Scientist: The target is a bacterial AraC family transcriptional regulator, with this sequence: MKRVMYKKVINENKENRTEFLLINFDYEDGNDYLAKIFNKEFNMRVEEKKDYIWFSIIKLCEKNTCYELLWHEDIGNIIYSLEQDEDTVNELELRLQKVLDVVNIKILESN

The starting minibinder is: SVIAENRDELREIFRYQKEMFGYNVEEGEPGILIAELSPEDREVVREFYERALNAGSLEEIKSILKSLFYVVSRGIAYMITVIVLAMLINAQ

Structure prediction before any mutation:
């Protein structure tokens, strides 16, 4: 079993949006699982779920802070904040680290 | 009809789909992409368009298009999806 990690990347096609690509985690329903952890750890709620056939997006929000959890048939699971100021992006990175700590503790028990 | 009831959402999916996969096409002119397809793949467009026209729900349309995965390569499936969506949006 491999530890789940992330890679921080810049999406030049989305005005240099900072995105977090998950490594060793590539599951179509994976974003539903992650959304539950974001809810428990950070009180974030699912505001919207959209299915665009070859990719899907879950929008998570707490107050004015929103993230999108995207699953893509070719790429896998990607996470980014809607607000792209440095503080919001850095907070997402810290929150994601905690979420993945939870995932890595429970990897044998996730189903 | 299912198309008429969902035309705005089909347009949204079309825009997101073409943007995600980088297709330079307008919903009124899918012929630009159709011209790039082999005769065999054009027949897949026709088949999947007819199936989607007869679908009973938006969710069934999405499921039909997702099943392109089993018939053509992933790249062709993305292209045909954009084409069929454009054709559905313009259906009478």

All structures and binding changes here come from a computational model assessing predicted interfaces, not from measurement.

How does the binder mutant E12W+K66R fare? Glu12 hydrogen-bonds to target Tyr52, while Lys66 forms salt bridges with target Glu28 and Glu73 and lies against Ile53 and Trp54.

Colleague: It is far less likely to bind, by the model, so the starting design remains our reference for comparison. No reliable binding arrangement emerges, and neither mutation can be blamed alone.

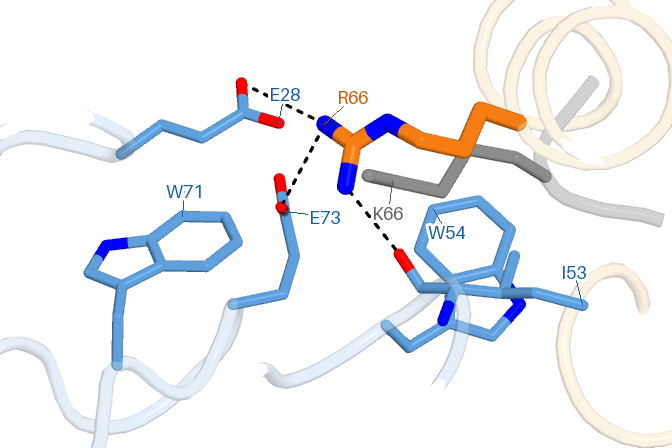
K66R is shown near target Glu28, Ile53, Trp54 and Glu73, with the old side chain gray, the new one orange and target residues blue. In every panel, a dashed line is a polar contact in that particular model; some don't hold up in repeat predictions, and the text doesn't count them.

Scientist: L65Y+K66S replaces that same lysine in helix 4, along with Leu65, which touches target Ile53. What happens?

Colleague: The pair is predicted to diminish binding sharply, and the binder's placement becomes uncertain. Serine is probably too short to keep the salt bridges, and tyrosine may crowd the interface.

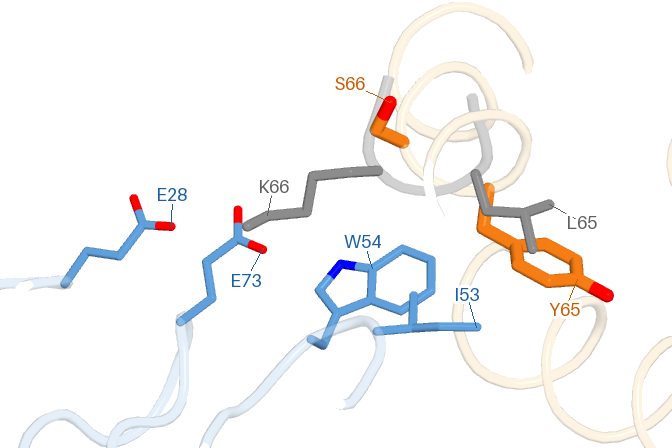
L65Y+K66S is shown with target Glu28, Ile53, Trp54 and Glu73.

Scientist: What about Y16M in helix 1? Tyr16 rests against target Tyr52 and Phe55.

Colleague: That is predicted to boost binding greatly, and the mutant becomes the reference. Met16 touches the same two rings. Binder Glu12 gains a salt bridge to target Lys50, while binder Arg74 loses one to target Glu73. A flexible, nonpolar chain may fit against these aromatics better than a rigid ring does.

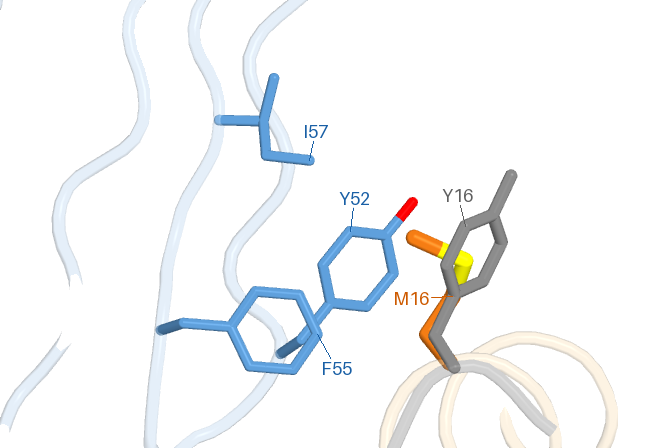
Y16M is shown with target Tyr52, Phe55 and Ile57.

Scientist: And F21K+Y78H? Phe21 contacts target Trp54, Phe55 and His72. Tyr78, in helix 5, touches target Trp54 and hydrogen-bonds to Asp74.

Colleague: By the model, this mutant is less likely to bind. His78 keeps the tryptophan contact but loses the hydrogen bond, and Lys21 trades its aromatic neighbors for a salt bridge with target Asp74. That charge pair probably cannot repay the lost packing.

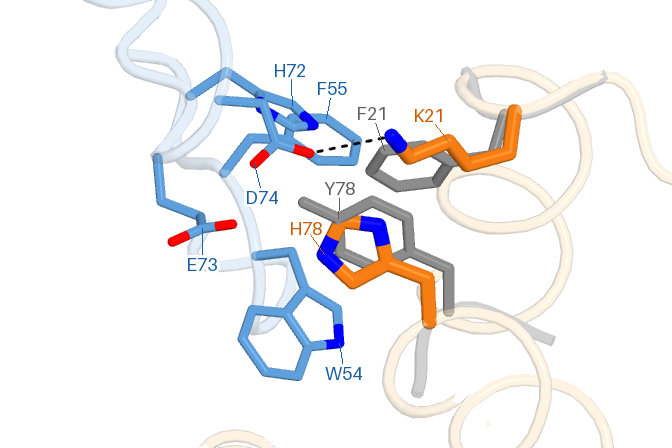
F21K+Y78H is shown with target Trp54, Phe55, His72 and Asp74.

Scientist: What does M16R do, putting a charge where methionine meets target Tyr52 and Phe55?

Colleague: It is predicted to diminish binding. Arg16 hydrogen-bonds to target Tyr52 but leaves Phe55, and binder Glu12 loses its contacts with target Lys50 and Tyr52. The site seems to prefer a nonpolar tip that reaches both rings.

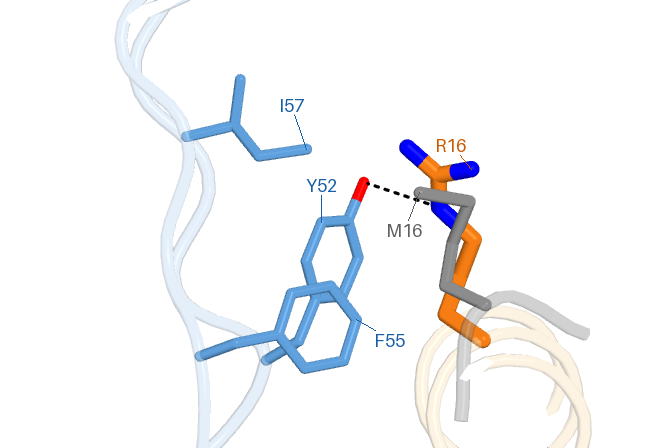
M16R is shown with target Tyr52, Phe55 and Ile57.

Scientist: Consider K62Y+A77L. Lys62 hydrogen-bonds to the backbone of target Asp51 and touches Ile53, while Ala77 sits against target Trp54.

Colleague: This mutant is much less likely to bind, by the model, which cannot place it reliably. Added bulk may be responsible, but there are no trustworthy contacts to confirm that.

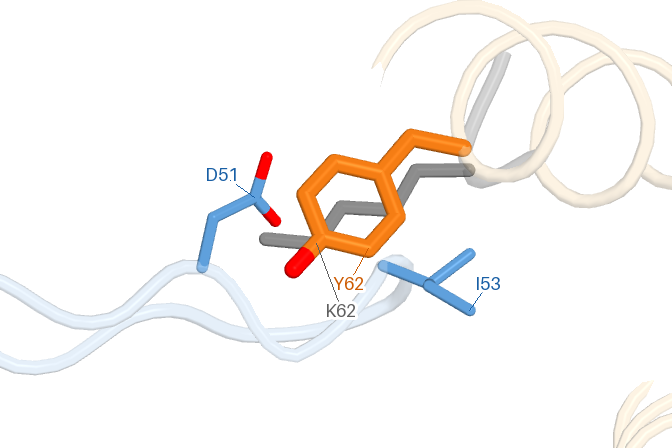
K62Y is laid onto the reference's pose, beside target Asp51 and Ile53.

Scientist: How about I13H+K66V? Ile13 lies against target Tyr52 and Ile53, and Lys66 contacts target Ile53, Trp54 and Glu73.

Colleague: Together they are predicted to diminish binding greatly. His13 retains only target Tyr52. Val66 just grazes target Ile53 and Trp54, without the lysine's salt bridge or backbone hydrogen bond. Both mutations seem to loosen the fit around target Ile53.

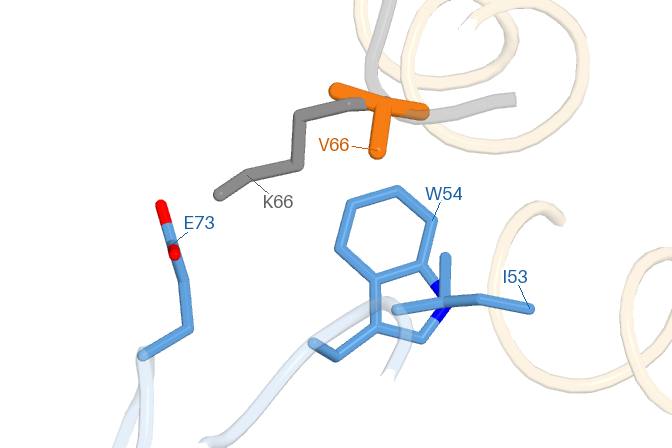
K66V is shown with target Ile53, Trp54 and Glu73.

Scientist: L65R changes only the leucine touching target Ile53. What is the prediction?

Colleague: The mutant is far less likely to bind, by the model, and has no dependable pose. A charged group is probably poorly tolerated against that hydrophobic side chain.

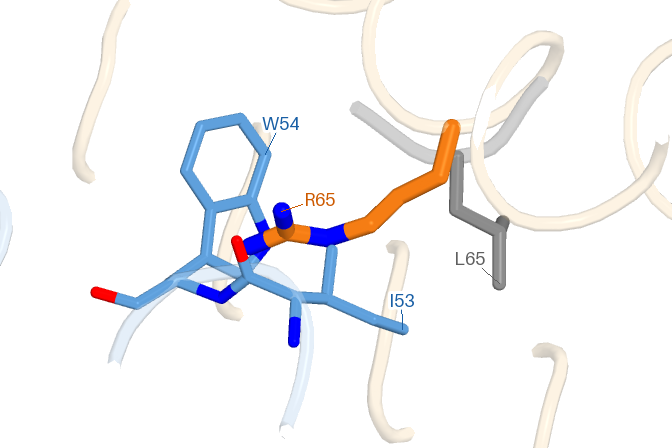
L65R is laid onto the reference's pose, beside target Ile53 and Trp54.

Scientist: And T81W, in helix 5? Thr81 both touches target Trp54 and hydrogen-bonds to it.

Colleague: The swap is predicted to diminish binding severely, leaving the complex's geometry unresolved. It removes a hydroxyl and adds a large ring, so lost hydrogen bonding and crowding are both plausible causes.

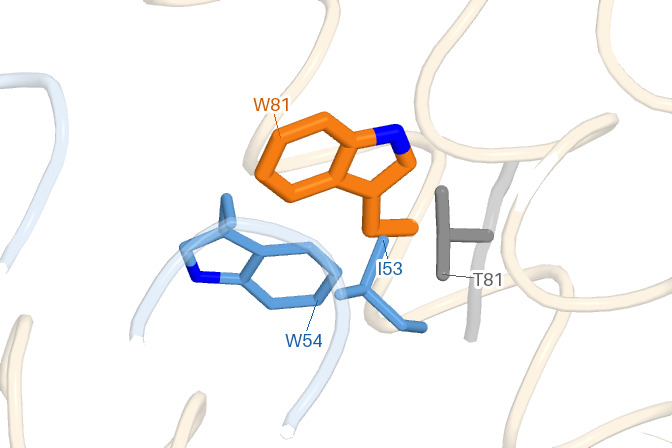
T81W is shown with target Ile53 and Trp54.

Scientist: What comes of I13Q+M16Q? Between them, Ile13 and Met16 cover target Tyr52, Ile53 and Phe55.

Colleague: By the model, the mutant is much less likely to bind. Both glutamines touch target Tyr52, and Gln13 hydrogen-bonds to the backbone of target Asp51, but their contacts with Ile53 and Phe55 vanish. Binder Glu12 also loses its partners. Polar amides appear to be poor cover for this hydrophobic patch.

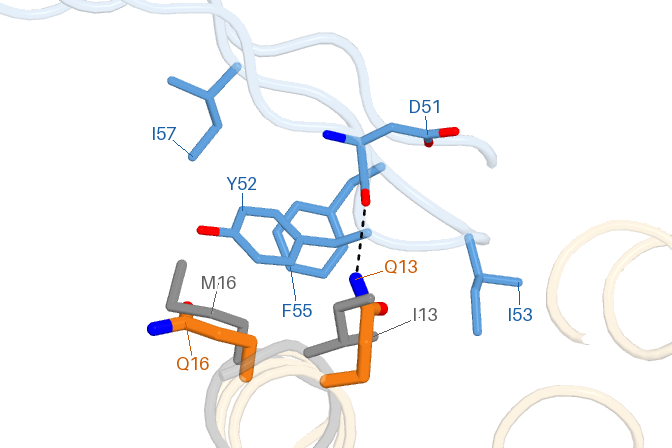
I13Q+M16Q is shown with target Asp51, Tyr52, Ile53 and Phe55.

Scientist: Take E9Q+M16W. Glu9 forms a salt bridge with target Lys50, and Met16 meets target Tyr52 and Phe55.

Colleague: This combination is predicted to diminish binding greatly, with no convincing placement on the target. Glutamine cannot keep the charge pair and tryptophan may be too large, but their effects cannot be separated.

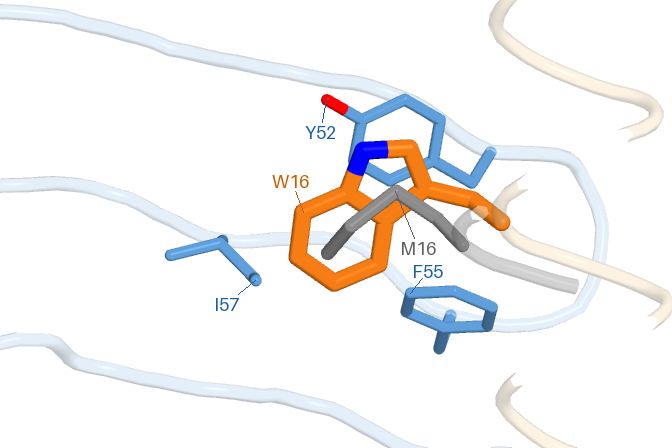
M16W is shown with target Tyr52, Phe55 and Ile57.

Scientist: What about F69K+Y78K, in helices 4 and 5? Both rings lean on target Trp54, and Tyr78 hydrogen-bonds to target Asp74.

Colleague: This mutant is more likely to bind, by the model, and becomes the reference. Both lysines still touch target Trp54, and Lys78 forms a salt bridge with target Asp74, although binder Lys66 loses its bridge to target Glu73. Lysine may suit this spot because its hydrocarbon stem can cover a ring while its charged tip complements nearby acids.

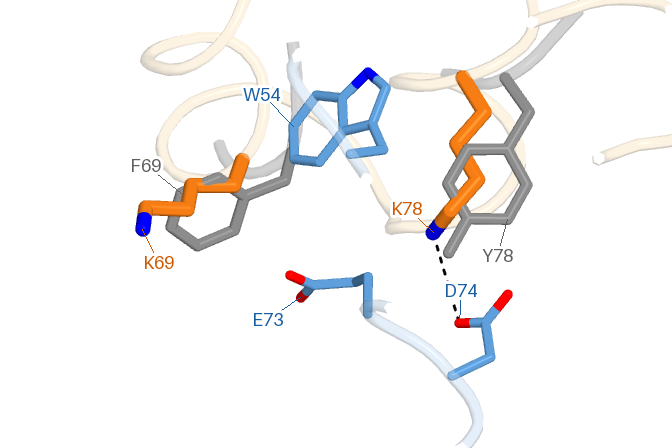
F69K+Y78K is shown with target Trp54, Glu73 and Asp74.

Scientist: How does K62L+A77R compare? Lys62 contacts target Ile53 and the Asp51 backbone, and Ala77 adjoins target Trp54.

Colleague: Predicted binding is about the same, so the reference stays. Leu62 keeps target Ile53 but loses the backbone hydrogen bond, while Arg77 touches target Trp54 and pairs with Glu73. Gains and losses may cancel, and position 77 can apparently hold a long side chain.

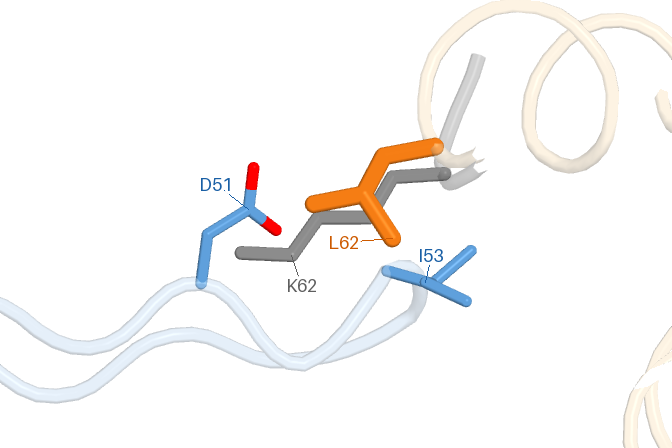
K62L is shown with target Asp51 and Ile53.

Scientist: And K66R alone? Here Lys66 pairs with target Glu28, hydrogen-bonds to the Ile53 backbone and touches Ile53 and Trp54.

Colleague: It is about as likely to bind, by the model, and is not kept. Arg66 exchanges those contacts for a salt bridge with target Asp51, which may compensate. This casts suspicion on E12W in the first mutant, though the background differs.

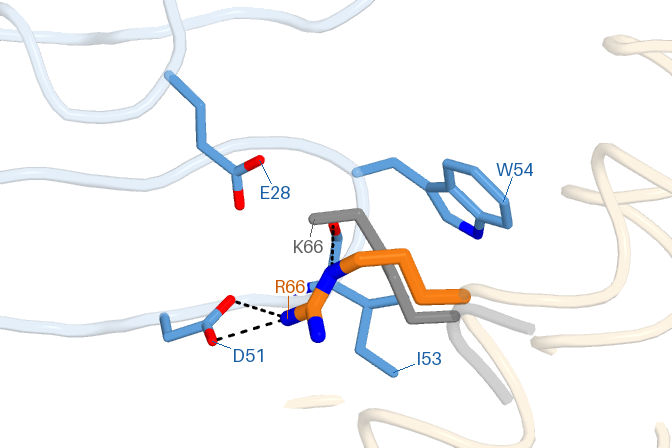
K66R is shown with target Glu28, Asp51, Ile53 and Trp54.

Scientist: What does Q17N+I32E do? Gln17 hydrogen-bonds to the backbone of target Tyr52, while Ile32, in helix 2, makes no consistent contact with the target.

Colleague: The pair is predicted to boost binding, and both mutations join the reference. The shorter Asn17 keeps that hydrogen bond, and Glu32 has no regular partner on the target either. The contacts do not explain the gain.

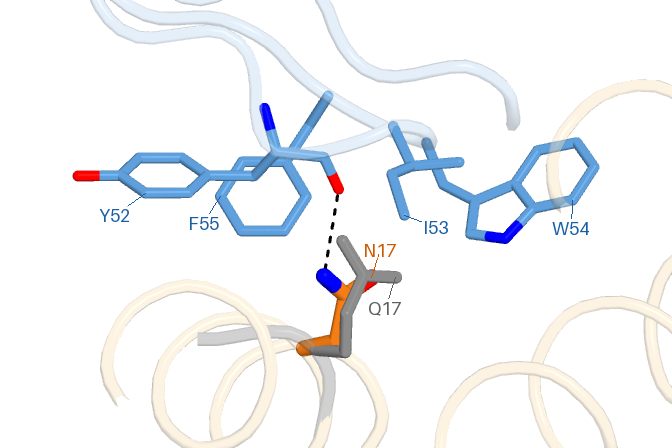
Q17N is shown with target Tyr52, Ile53, Trp54 and Phe55.

Scientist: How about L65M, at the leucine beside target Ile53?

Colleague: Predicted binding hardly changes, so leucine stays. Met65 keeps that contact, though binder Lys66 slips off target Trp54. A similarly sized nonpolar chain seems an adequate substitute.

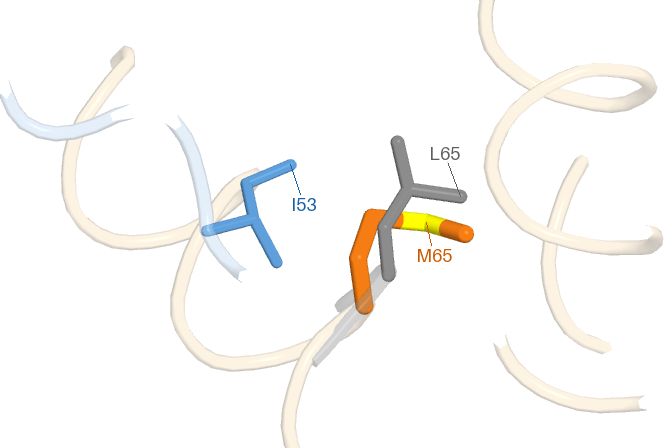
L65M is shown with target Ile53.

Scientist: And M16F+K69I? Met16 lies against target Tyr52 and Phe55, and Lys69 against target Trp54.

Colleague: By the model, this mutant is far less likely to bind. Both new residues keep the same partners, so the contacts offer no clear explanation. A ring at position 16 may fit poorly, as tyrosine seems to, but K69I could also contribute.

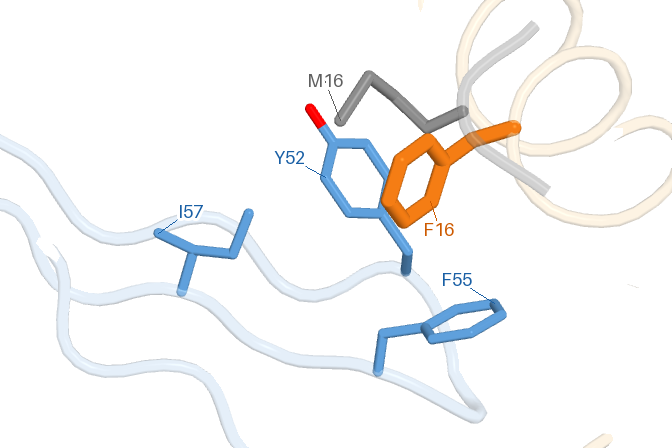
M16F is shown with target Tyr52, Phe55 and Ile57.

Scientist: Which design comes out best overall?

Colleague: The reference carrying Y16M+Q17N+I32E+F69K+Y78K, which by the model is far more likely to bind than the starting design. Its sequence is: SVIAENRDELREIFRMNKEMFGYNVEEGEPGELIAELSPEDREVVREFYERALNAGSLEEIKSILKSLKYVVSRGIAKMITVIVLAMLINAQ

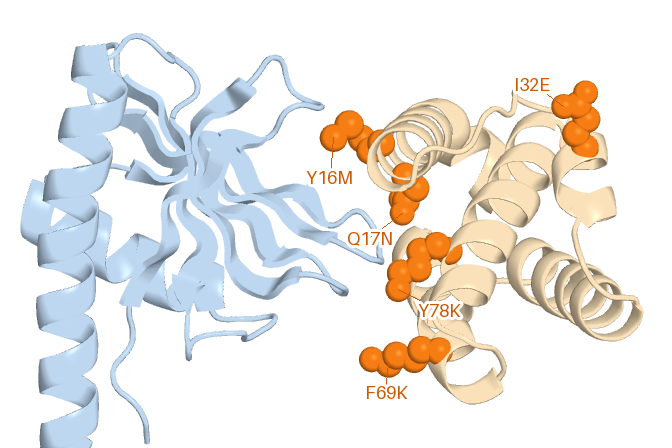
The whole final complex is shown with the target pale blue, the binder pale orange and side chains that differ from the start as orange spheres.

Scientist: So what does this target want from a binder?

Colleague: The predictions favor close nonpolar cover of the target's stretch from Tyr52 to Phe55, supplied by binder Ile13, Met16, Met20, Phe21 and leucine or methionine at 65. Methionine at 16 is the clearest single preference. Target Trp54 is also surrounded by binder Ala77, Thr81 and the lysines at 66, 69 and 78.

Around that core, they favor complementary charges: binder Glu12 for target Lys50, lysine or arginine at binder position 66 for nearby target acids, and binder Arg74 and Lys78 for target Asp74. Binder Asn17 and Lys62 add hydrogen bonds to the target's backbone. The evidence supports F69K+Y78K and Q17N+I32E only as pairs.

The predictions argue against arginine at binder position 16 or 65, tyrosine at 16 and tryptophan at 81. More tentatively, since these mutations come in pairs, they disfavor other aromatic rings at 16, polar residues at 13 or 21, and short, uncharged side chains at 66.